# Nanobody design against a bacterial DUF7352 domain-containing protein

The starting design was a 119-residue nanobody that sat against strands and neighboring loops of a bacterial DUF7352 domain-containing protein, mainly through CDR2 and CDR3. All structures and outcomes here were predicted, and none was measured.

Target sequence: MSRAVWKFVLTPKCTISMPEGAELLHVAAQGGEVCLWALVNPERPVETRRFRAFGTGHAIPAGLSLRFVGTALLAGGALVFHVFEERGQ

Starting nanobody: QVQLAETGGGLVQPGGARTLSCAASESISSFDSVGWYRQAPGKPRELVAEIYGDEPWFYGDSLKGRFTISRDNAANTVNLQMNNLAPEDTALYYCNAEYIGKYSVEDYWGQGTQVTVSS

Here is the predicted structure of the unmutated complex.
Amino acid sequence: MSRAVWKFVLTPKCTISMPEGAELLHVAAQGGEVCLWALVNPERPVETRRFRAFGTGHAIPAGLSLRFVGTALLAGGALVFHVFEERGQ
Amino acid sequence: QVQLAETGGGLVQPGGARTLSCAASESISSFDSVGWYRQAPGKPRELVAEIYGDEPWFYGDSLKGRFTISRDNAANTVNLQMNNLAPEDTALYYCNAEYIGKYSVEDYWGQGTQVTVSS
């Protein structure tokens, strides 16, 4: 019934199970982790969504279909992760 | 020391098929992700397909559903089945295997296997 905001912990390459149709809200560091918050309807069936994080200046492989989500800064800004959702084509 | 080996390359006629196999000196199933890349002369290396855990993912519109990636746990390999090959698929094909950490990806590369599609 009610929608809620859920937090997901990311790694530089990962898949995340989310309720279908989740709206991605924000990416930030929390407690030494790269986190993603999304608006979900918990009653919806889960689906798998894929994420990649790249550092500033790091090469991104050709042929990927990426949608930018956000950037997280860790270690006082010394670690920077640009988070993308990867779409299948 | 992890070492990867690719097999299955060679010369193939247009429309033909090939299966490439990637094996590791350690178990290939211990890696979080295994992918196949290719590099044609004068082009950047590109990701073709990968398997994350048991979930396959394919890259590039040029593949047009012609490629399949799978684990063969009995053989301890990750295989790339390529069908309906065309001259633009001519490339050196590399296996890449990854351990995915909290903040980084540690990866290993094979030396590559050549696939040549000619008339």
């Amino acid at each position: 019934m009610s929608r809620a905001v859920w937090k997901f912990v990311l790694t530089p390459k990962c898949t995340i199970s989310m309720p279908e149709g989740a709206e991605l809200l924000h990416v930030a560091a929390q407690g030494g982790e790269v986190c993603l918050w999304a608006l979900v309807n918990p009653e919806r069936p889960v689906e798998t969504r894929r994420f990649r994080a790249f550092g500033t200046g790091h090469a991104i492989p050709a042929g990927l279909s990426l949608r930018f989500v956000g950037t997280a800064l860790l270690a006082g800004g010394a670690l920077v992760f640009h988070v993308f959702e990867e779409r299948g084509q | 020391q992890v070492q990867l080996a690719e097999t299955g390359g060679g010369l193939v006629q247009p429309g033909g098929a090939r299966t490439l196999s990637c094996a590791a000196s350690e178990s290939i199933s211990s890696f979080d992700s295994v992918g196949w890349y290719r590099q044609a002369p004068g082009k950047p290396r590109e990701l073709v397909a990968e398997i994350y855990g048991d979930e396959p993912w394919f890259y590039g519109d040029s593949l047009k559903g012609r490629f399949t990636i799978s684990r063969d746990n009995a053989a301890n390999t990750v295989n790339l089945q390529m069908n309906n090959l065309a001259p633009e698929d001519t490339a050196l094909y590399y296996c890449n295997a990854e351990y995915i950490g909290k903040y980084s990806v540690e990866d290993y590369w094979g030396q590559g296997t050549q696939v040549t599609v000619s008339s």

Numbering is sequential along each chain and follows no antibody scheme. The target's Lys13 formed salt bridges with binder Glu50 and Glu98 and lay against binder Tyr52 and Ile100. Glu50 also paired with target Arg52, close to the like charge of target Glu86. Binder Trp57 and Tyr59 hydrogen-bonded to that glutamate, and framework Glu46 rested on target Ala62. In CDR3, Tyr103 met the target's Gly32, Leu74 and Phe81.

Variant 1. S33F+I100T+Y103V replaced a serine that grazed target Lys13, the isoleucine against that lysine, and the tyrosine on target Leu74 and Phe81. The result was a far poorer predicted binder than the start, which remained the incumbent. It could not be placed reliably on the target. Lost nonpolar contact may have contributed, but no swap was isolated.

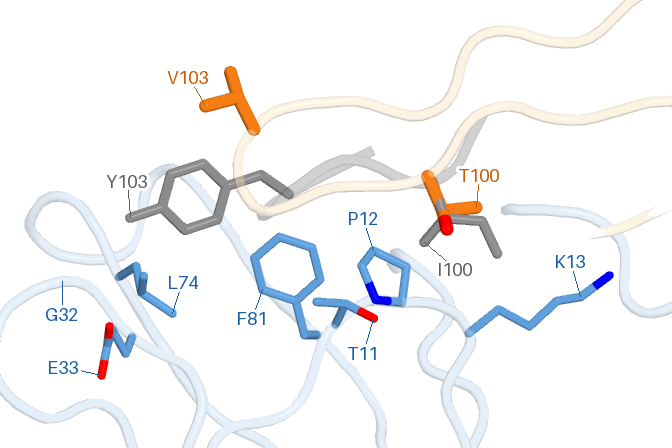
Y103V and I100T on the earlier pose near target Lys13, Gly32, Leu74 and Phe81, with old side chains gray, new ones orange and target residues blue. The close-ups each come from a single predicted structure, whose polar contacts are dashed; some don't hold up in repeat predictions, and the text doesn't count them.

Variant 2. In D54N+G101F+V105I, the aspartate had lacked a lasting partner, while the glycine and valine had brushed target Pro12. The modelled interface improved, and this became the incumbent. Ile105 settled against target Pro12 and Lys13, and binder Tyr59 gained a hydrogen bond to target Arg50. Asn54 remained unengaged and Phe101 marginal. Fuller packing or the removal of a negative charge could have helped.

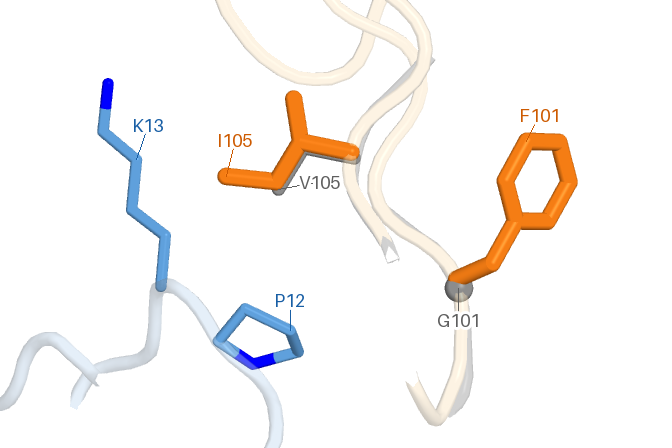
V105I and G101F beside target Pro12 and Lys13.

Variant 3. W57F+F58Y+K102P changed the tryptophan on target Arg50 and Gly88, along with two peripheral residues. The predicted effect was negative. Phe57 reached target Lys13, Thr15, Arg50 and Arg52, and Tyr58 hydrogen-bonded to the target's Gly63 backbone. However, binder Glu50 and Tyr59 lost polar links to Arg50, and binder Tyr52 lost its bond to the Lys13 backbone. Those losses may have outweighed the gains.

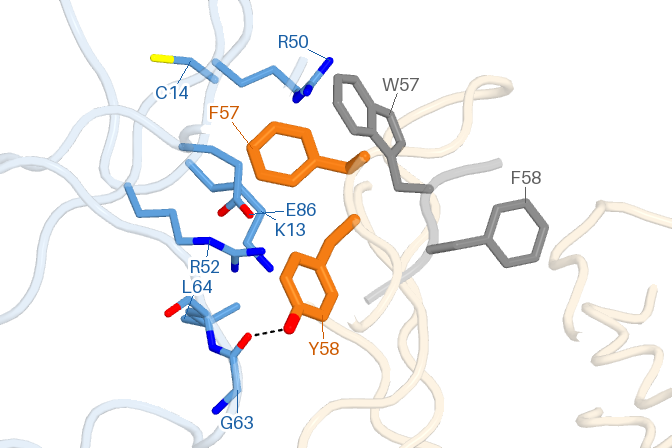
W57F and F58Y among target Lys13, Arg50, Arg52, Gly63 and Glu86.

Variant 4. F101S removed a ring that only skimmed target Thr11 and Pro12. Predicted binding was essentially unchanged, and the swap was not kept. Serine skimmed the same residues, suggesting that the ring contributed little.

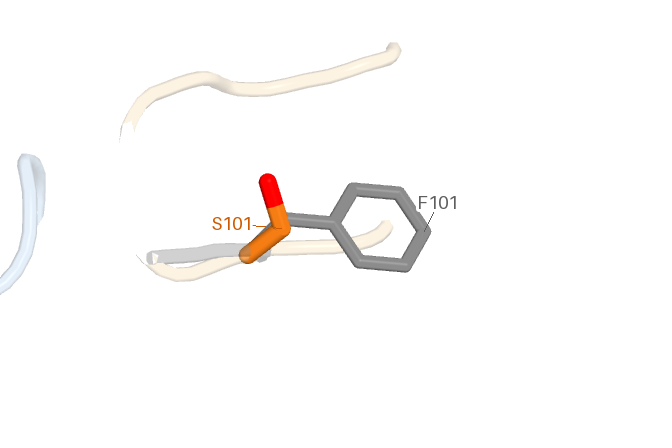
F101S, with no target residue near enough to be drawn.

Variant 5. S33Q+W57L+F101L altered the serine now hydrogen-bonded to target Lys13, the tryptophan on target Arg50 and Gly88, and the marginal Phe101. The calculation strongly disfavored it. Gln33 kept the hydrogen bond, Leu57 retained only Arg50, and binder Tyr52 no longer lay against Lys13. The longer glutamine may have crowded the lysine's surroundings, though these modest changes did not explain so large a drop.

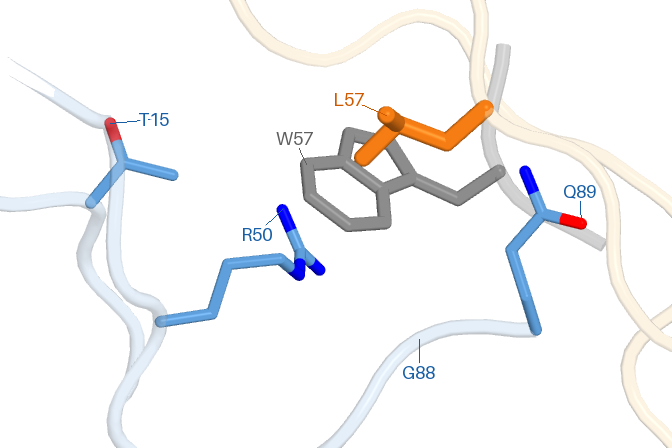
W57L near target Thr15, Arg50 and Gly88.

Variant 6. Y52L+Y59W+Y103V exchanged three tyrosines. The first had lain along target Lys13 to Thr15, the second had hydrogen-bonded to target Arg50, Arg52 and Glu86, and the third to the target's Gly32 backbone. The modelled interface deteriorated sharply. Each replacement still made contact, Val103 with target Leu79 and Phe81, but the tyrosines' hydrogen bonds were gone. Packing alone apparently did not suffice at one or more of these sites.

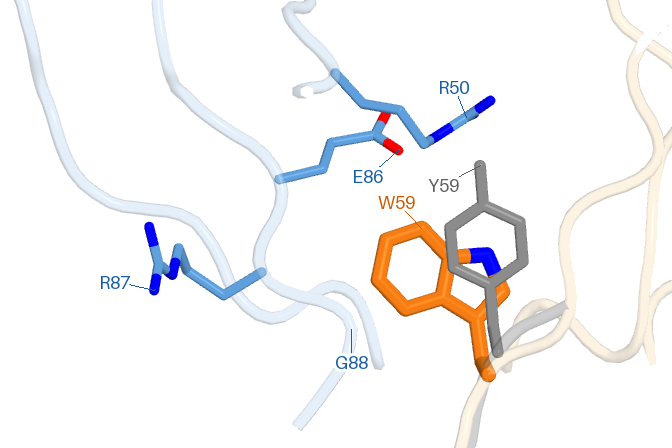
Y59W near target Arg50 and Glu86, with the old binder laid onto the new pose.

Variant 7. Y59D+I100F+K102P replaced the tyrosine bonded to target Arg50, Arg52 and Glu86, the isoleucine on target Lys13, and a lysine loosely near target Glu33. The predicted effect was strongly negative, and no dependable binding position emerged. An acid near Glu86, a bulky ring beside Lys13 and a proline constraining CDR3 were all plausible causes.

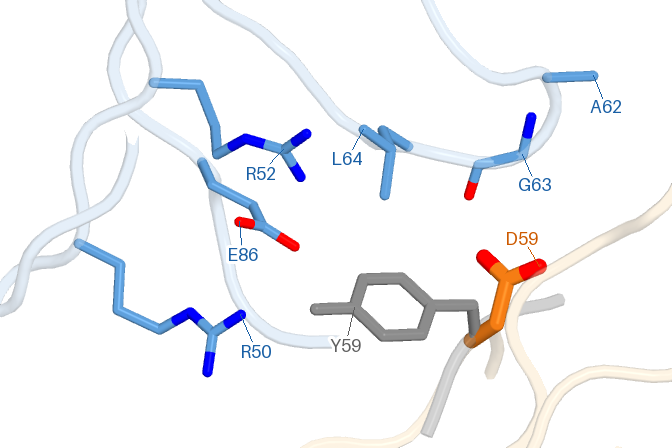
Y59D with target Arg50, Arg52, Leu64 and Glu86.

Variant 8. S33N+Y52G+Y59G changed the serine bonded to target Lys13 and removed the tyrosine side chains on target Lys13 to Thr15 and on target Leu64 and Glu86. The calculation was indifferent, so the incumbent stayed. Little contact survived at the swapped positions, and binder Glu46 left target Ala62. Binder Trp57 and Glu98 gained packing against Glu86 and Lys13, respectively, which may have compensated. Neither tyrosine appeared indispensable.

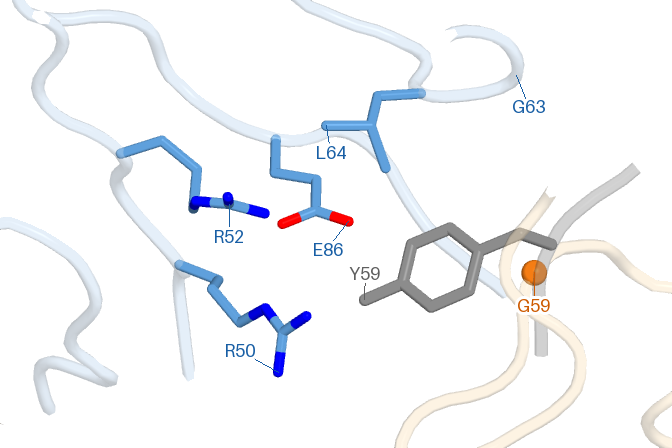
Y59G near target Arg50, Gly63, Leu64 and Glu86.

Variant 9. Y52Q alone replaced the ring that covered target Lys13, Cys14 and Thr15 and bonded to the Lys13 backbone. Predicted binding held about level, and the swap was not carried forward. Gln52 hydrogen-bonded to Thr15, perhaps offsetting what was lost.

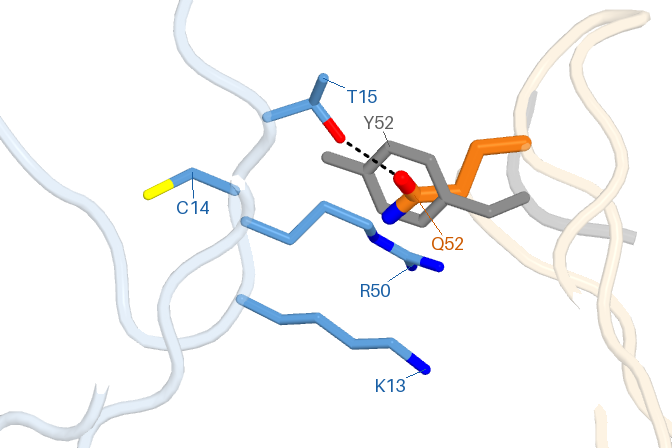
Y52Q beside target Lys13, Cys14 and Thr15.

Variant 10. F101I+K102S+Y103F changed two lightly engaged CDR3 residues and the tyrosine bonded to target Gly32. This was a much poorer predicted binder, with no trustworthy placement. Phenylalanine keeps the ring but lacks the hydroxyl, so loss of the Gly32 hydrogen bond was a reasonable suspect, although the neighboring swaps could not be excluded.

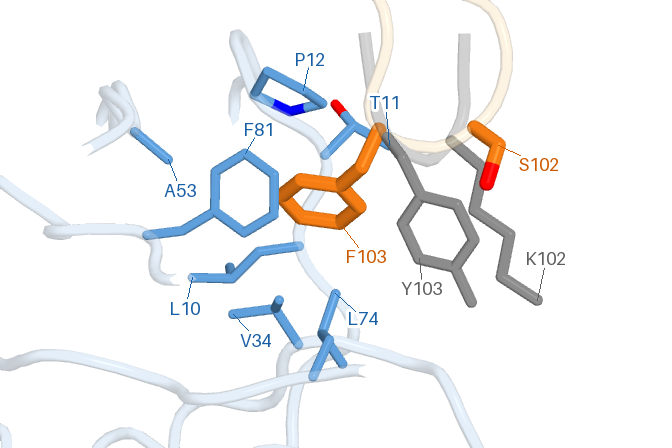
Y103F and K102S near target Pro12, Leu74 and Phe81.

Variant 11. W57F+F101S+I105V shrank the tryptophan on target Arg50 and Gly88, the peripheral Phe101, and the isoleucine on target Pro12 and Lys13. The predicted effect was neutral, leaving the incumbent in place. Phe57 lay against target Thr15 and Arg50, while Val105 made only faint contact. This cautioned against crediting Ile105 alone for variant 2, or blaming Phe57 alone for variant 3.

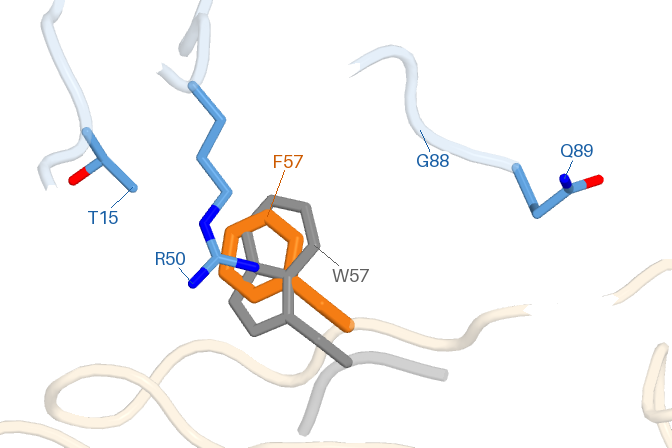
W57F with target Thr15, Arg50 and Gly88.

Variant 12. F58L swapped a CDR2 ring that had just grazed target Gln89. The calculation favored it, making it the new incumbent. Leu58 had no persistent target partner, so the gain belonged to this swap but was not explained by its contacts.

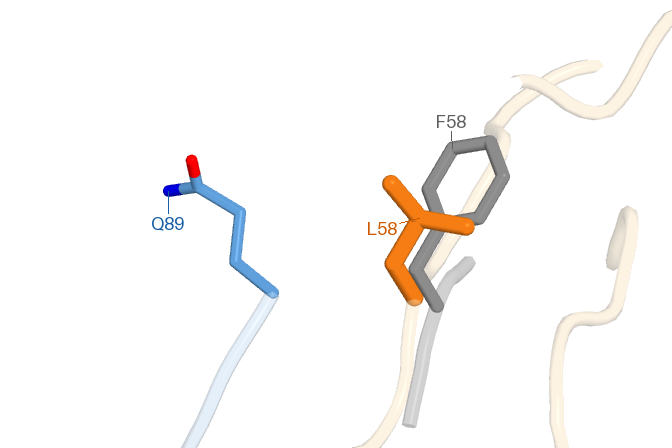
F58L beside target Gln89.

Variant 13. Y52Q was tried again, now alongside Leu58, with the tyrosine still covering target Lys13, Cys14 and Thr15. This time the modelled interface deteriorated. Gln52 only brushed target Lys13, Cys14 and Arg50, although binder Tyr103 gained contact with target Leu79. The Thr15 hydrogen bond of variant 9 was absent, which may have left the lost packing uncompensated.

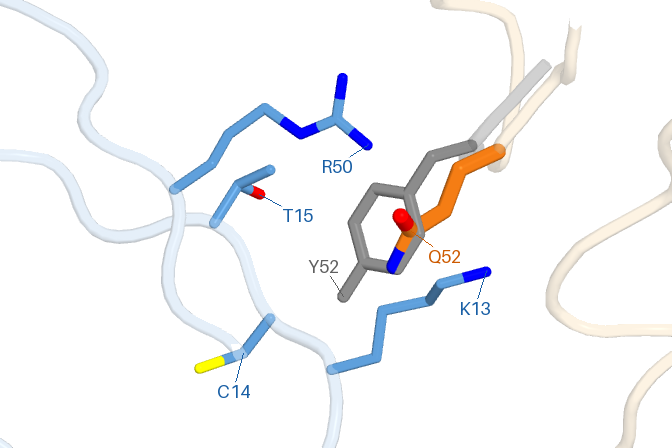
Y52Q near target Lys13, Cys14, Thr15 and Arg50.

Variant 14. Y103R replaced only the tyrosine that bonded to the target's Gly32 backbone and rested on its Leu74 and Phe81. The predicted effect was large and negative, and the nanobody had no reliable position. A flexible, charged side chain probably suited this nonpolar patch much less than a ring with a polar tip.

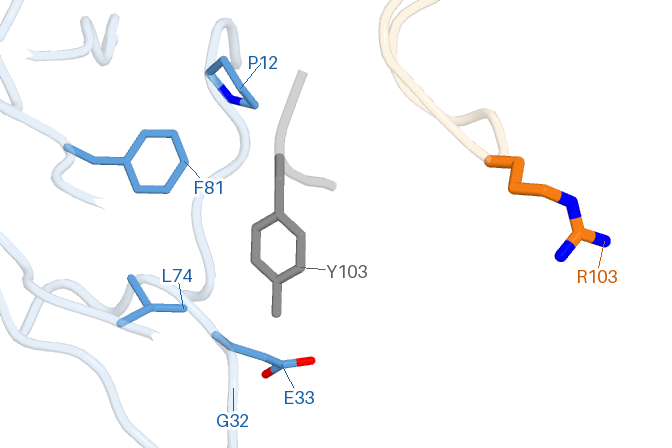
Y103R laid onto the earlier pose, near target Gly32, Leu74 and Phe81.

Variant 15. W57N+I100D+F101V changed the tryptophan on target Arg50, Gly88 and Gln89, the isoleucine on target Lys13, and the marginal Phe101. It was heavily disfavored by the calculation, and no convincing complex formed. Aspartate might have paired with Lys13, but binder Glu50 and Glu98 already served that role. Trading nonpolar cover for another acid may have been costly, though that swap was not isolated.

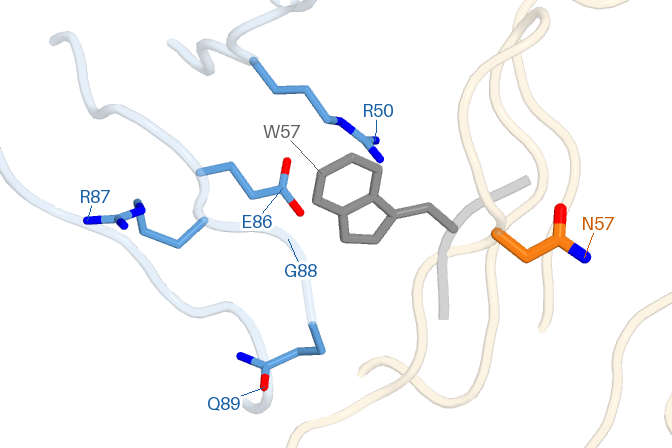
W57N near target Arg50, Glu86, Gly88 and Gln89.

Variant 16. Y52Q+W57S+D107S replaced the tyrosine along target Lys13 to Thr15, the tryptophan on target Arg50, Gly88 and Gln89, and an aspartate without a regular partner. The variant was a better predicted binder and became the incumbent. Gln52 lay against Lys13, while Ser57 scarcely reached Arg50. The backbones of binder Arg45 and Pro56 gained hydrogen bonds to target Ala62 and Arg50, respectively, and binder Glu55 met Thr15. Binder Glu50 lost its salt bridges to target Arg50 and Arg52, and binder Tyr59 left target Leu64. Smaller side chains may have let CDR2 and the framework reseat, but no single swap could be credited.

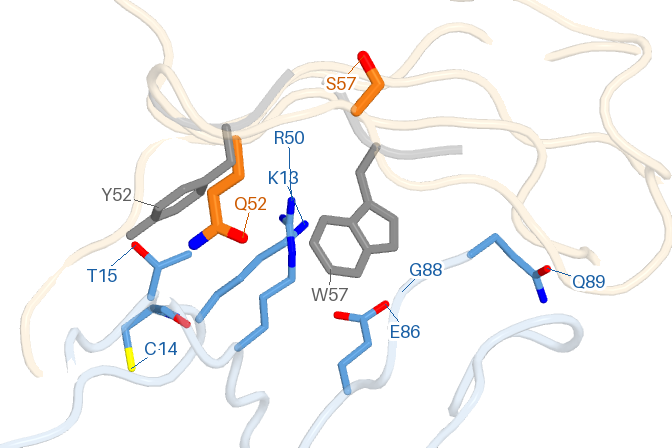
Y52Q and W57S among target Lys13, Thr15, Arg50 and Gly88.

Variant 17. K102T+Y103D+I105Q altered a lysine now salt-bridged to target Glu33, the tyrosine on target Leu74 and Phe81, and the isoleucine on target Pro12 and Lys13. The modelled interface deteriorated severely, leaving no credible arrangement. The likely reason was the loss of a charge pair together with nonpolar packing.

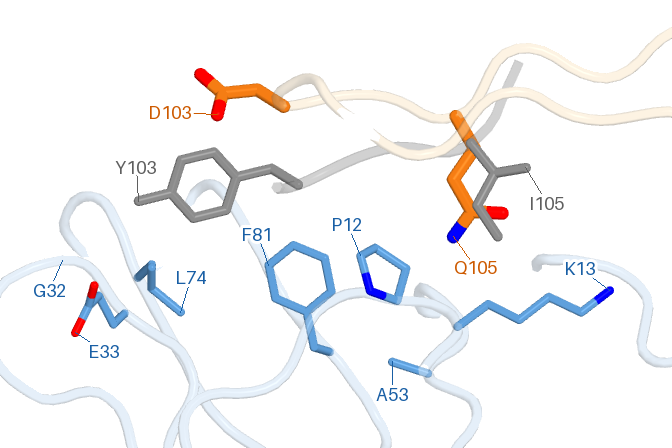
I105Q and Y103D laid onto the earlier pose, near target Pro12, Lys13, Leu74 and Phe81.

The best design was variant 16, carrying Y52Q+D54N+W57S+F58L+G101F+V105I+D107S. It was a far better predicted binder than the start, with a confidently modelled interface.

Final nanobody: QVQLAETGGGLVQPGGARTLSCAASESISSFDSVGWYRQAPGKPRELVAEIQGNEPSLYGDSLKGRFTISRDNAANTVNLQMNNLAPEDTALYYCNAEYIFKYSIESYWGQGTQVTVSS

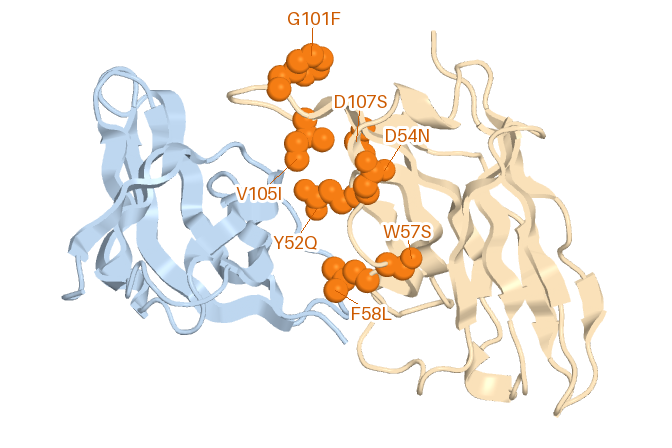
The whole final complex, with the target pale blue, the binder pale orange and side chains that differ from the start as orange spheres.

The predictions most clearly favored tyrosine at binder position 103, lying on target Leu74 and Phe81 and hydrogen-bonding to the target's Gly32 backbone. Every variant that replaced it fared far worse, although only arginine was tested alone. Around target Lys13, they favored charge pairing combined with nonpolar cover: binder Glu50 and Glu98 supplied salt bridges, Ser33 a hydrogen bond, and Ile100 and Ile105 aliphatic packing. Binder Lys102 added a positive partner for target Glu33.

Elsewhere, the favored design relied on backbone fit. Framework Arg45 and Leu47 made backbone hydrogen bonds with target Ala62, as binder Asp61 did with target Gly63. Binder Leu58 ended up against target Arg50, Glu86 and Gly88. Large aromatics at binder positions 52, 57 and 59 were dispensable in some combinations, and position 101 tolerated serine.

The calculations argued above all against replacing Tyr103. On the weaker evidence of combined swaps, they also argued against polar or aromatic replacements for Ile100, bulky residues at binder position 33 and proline at 102.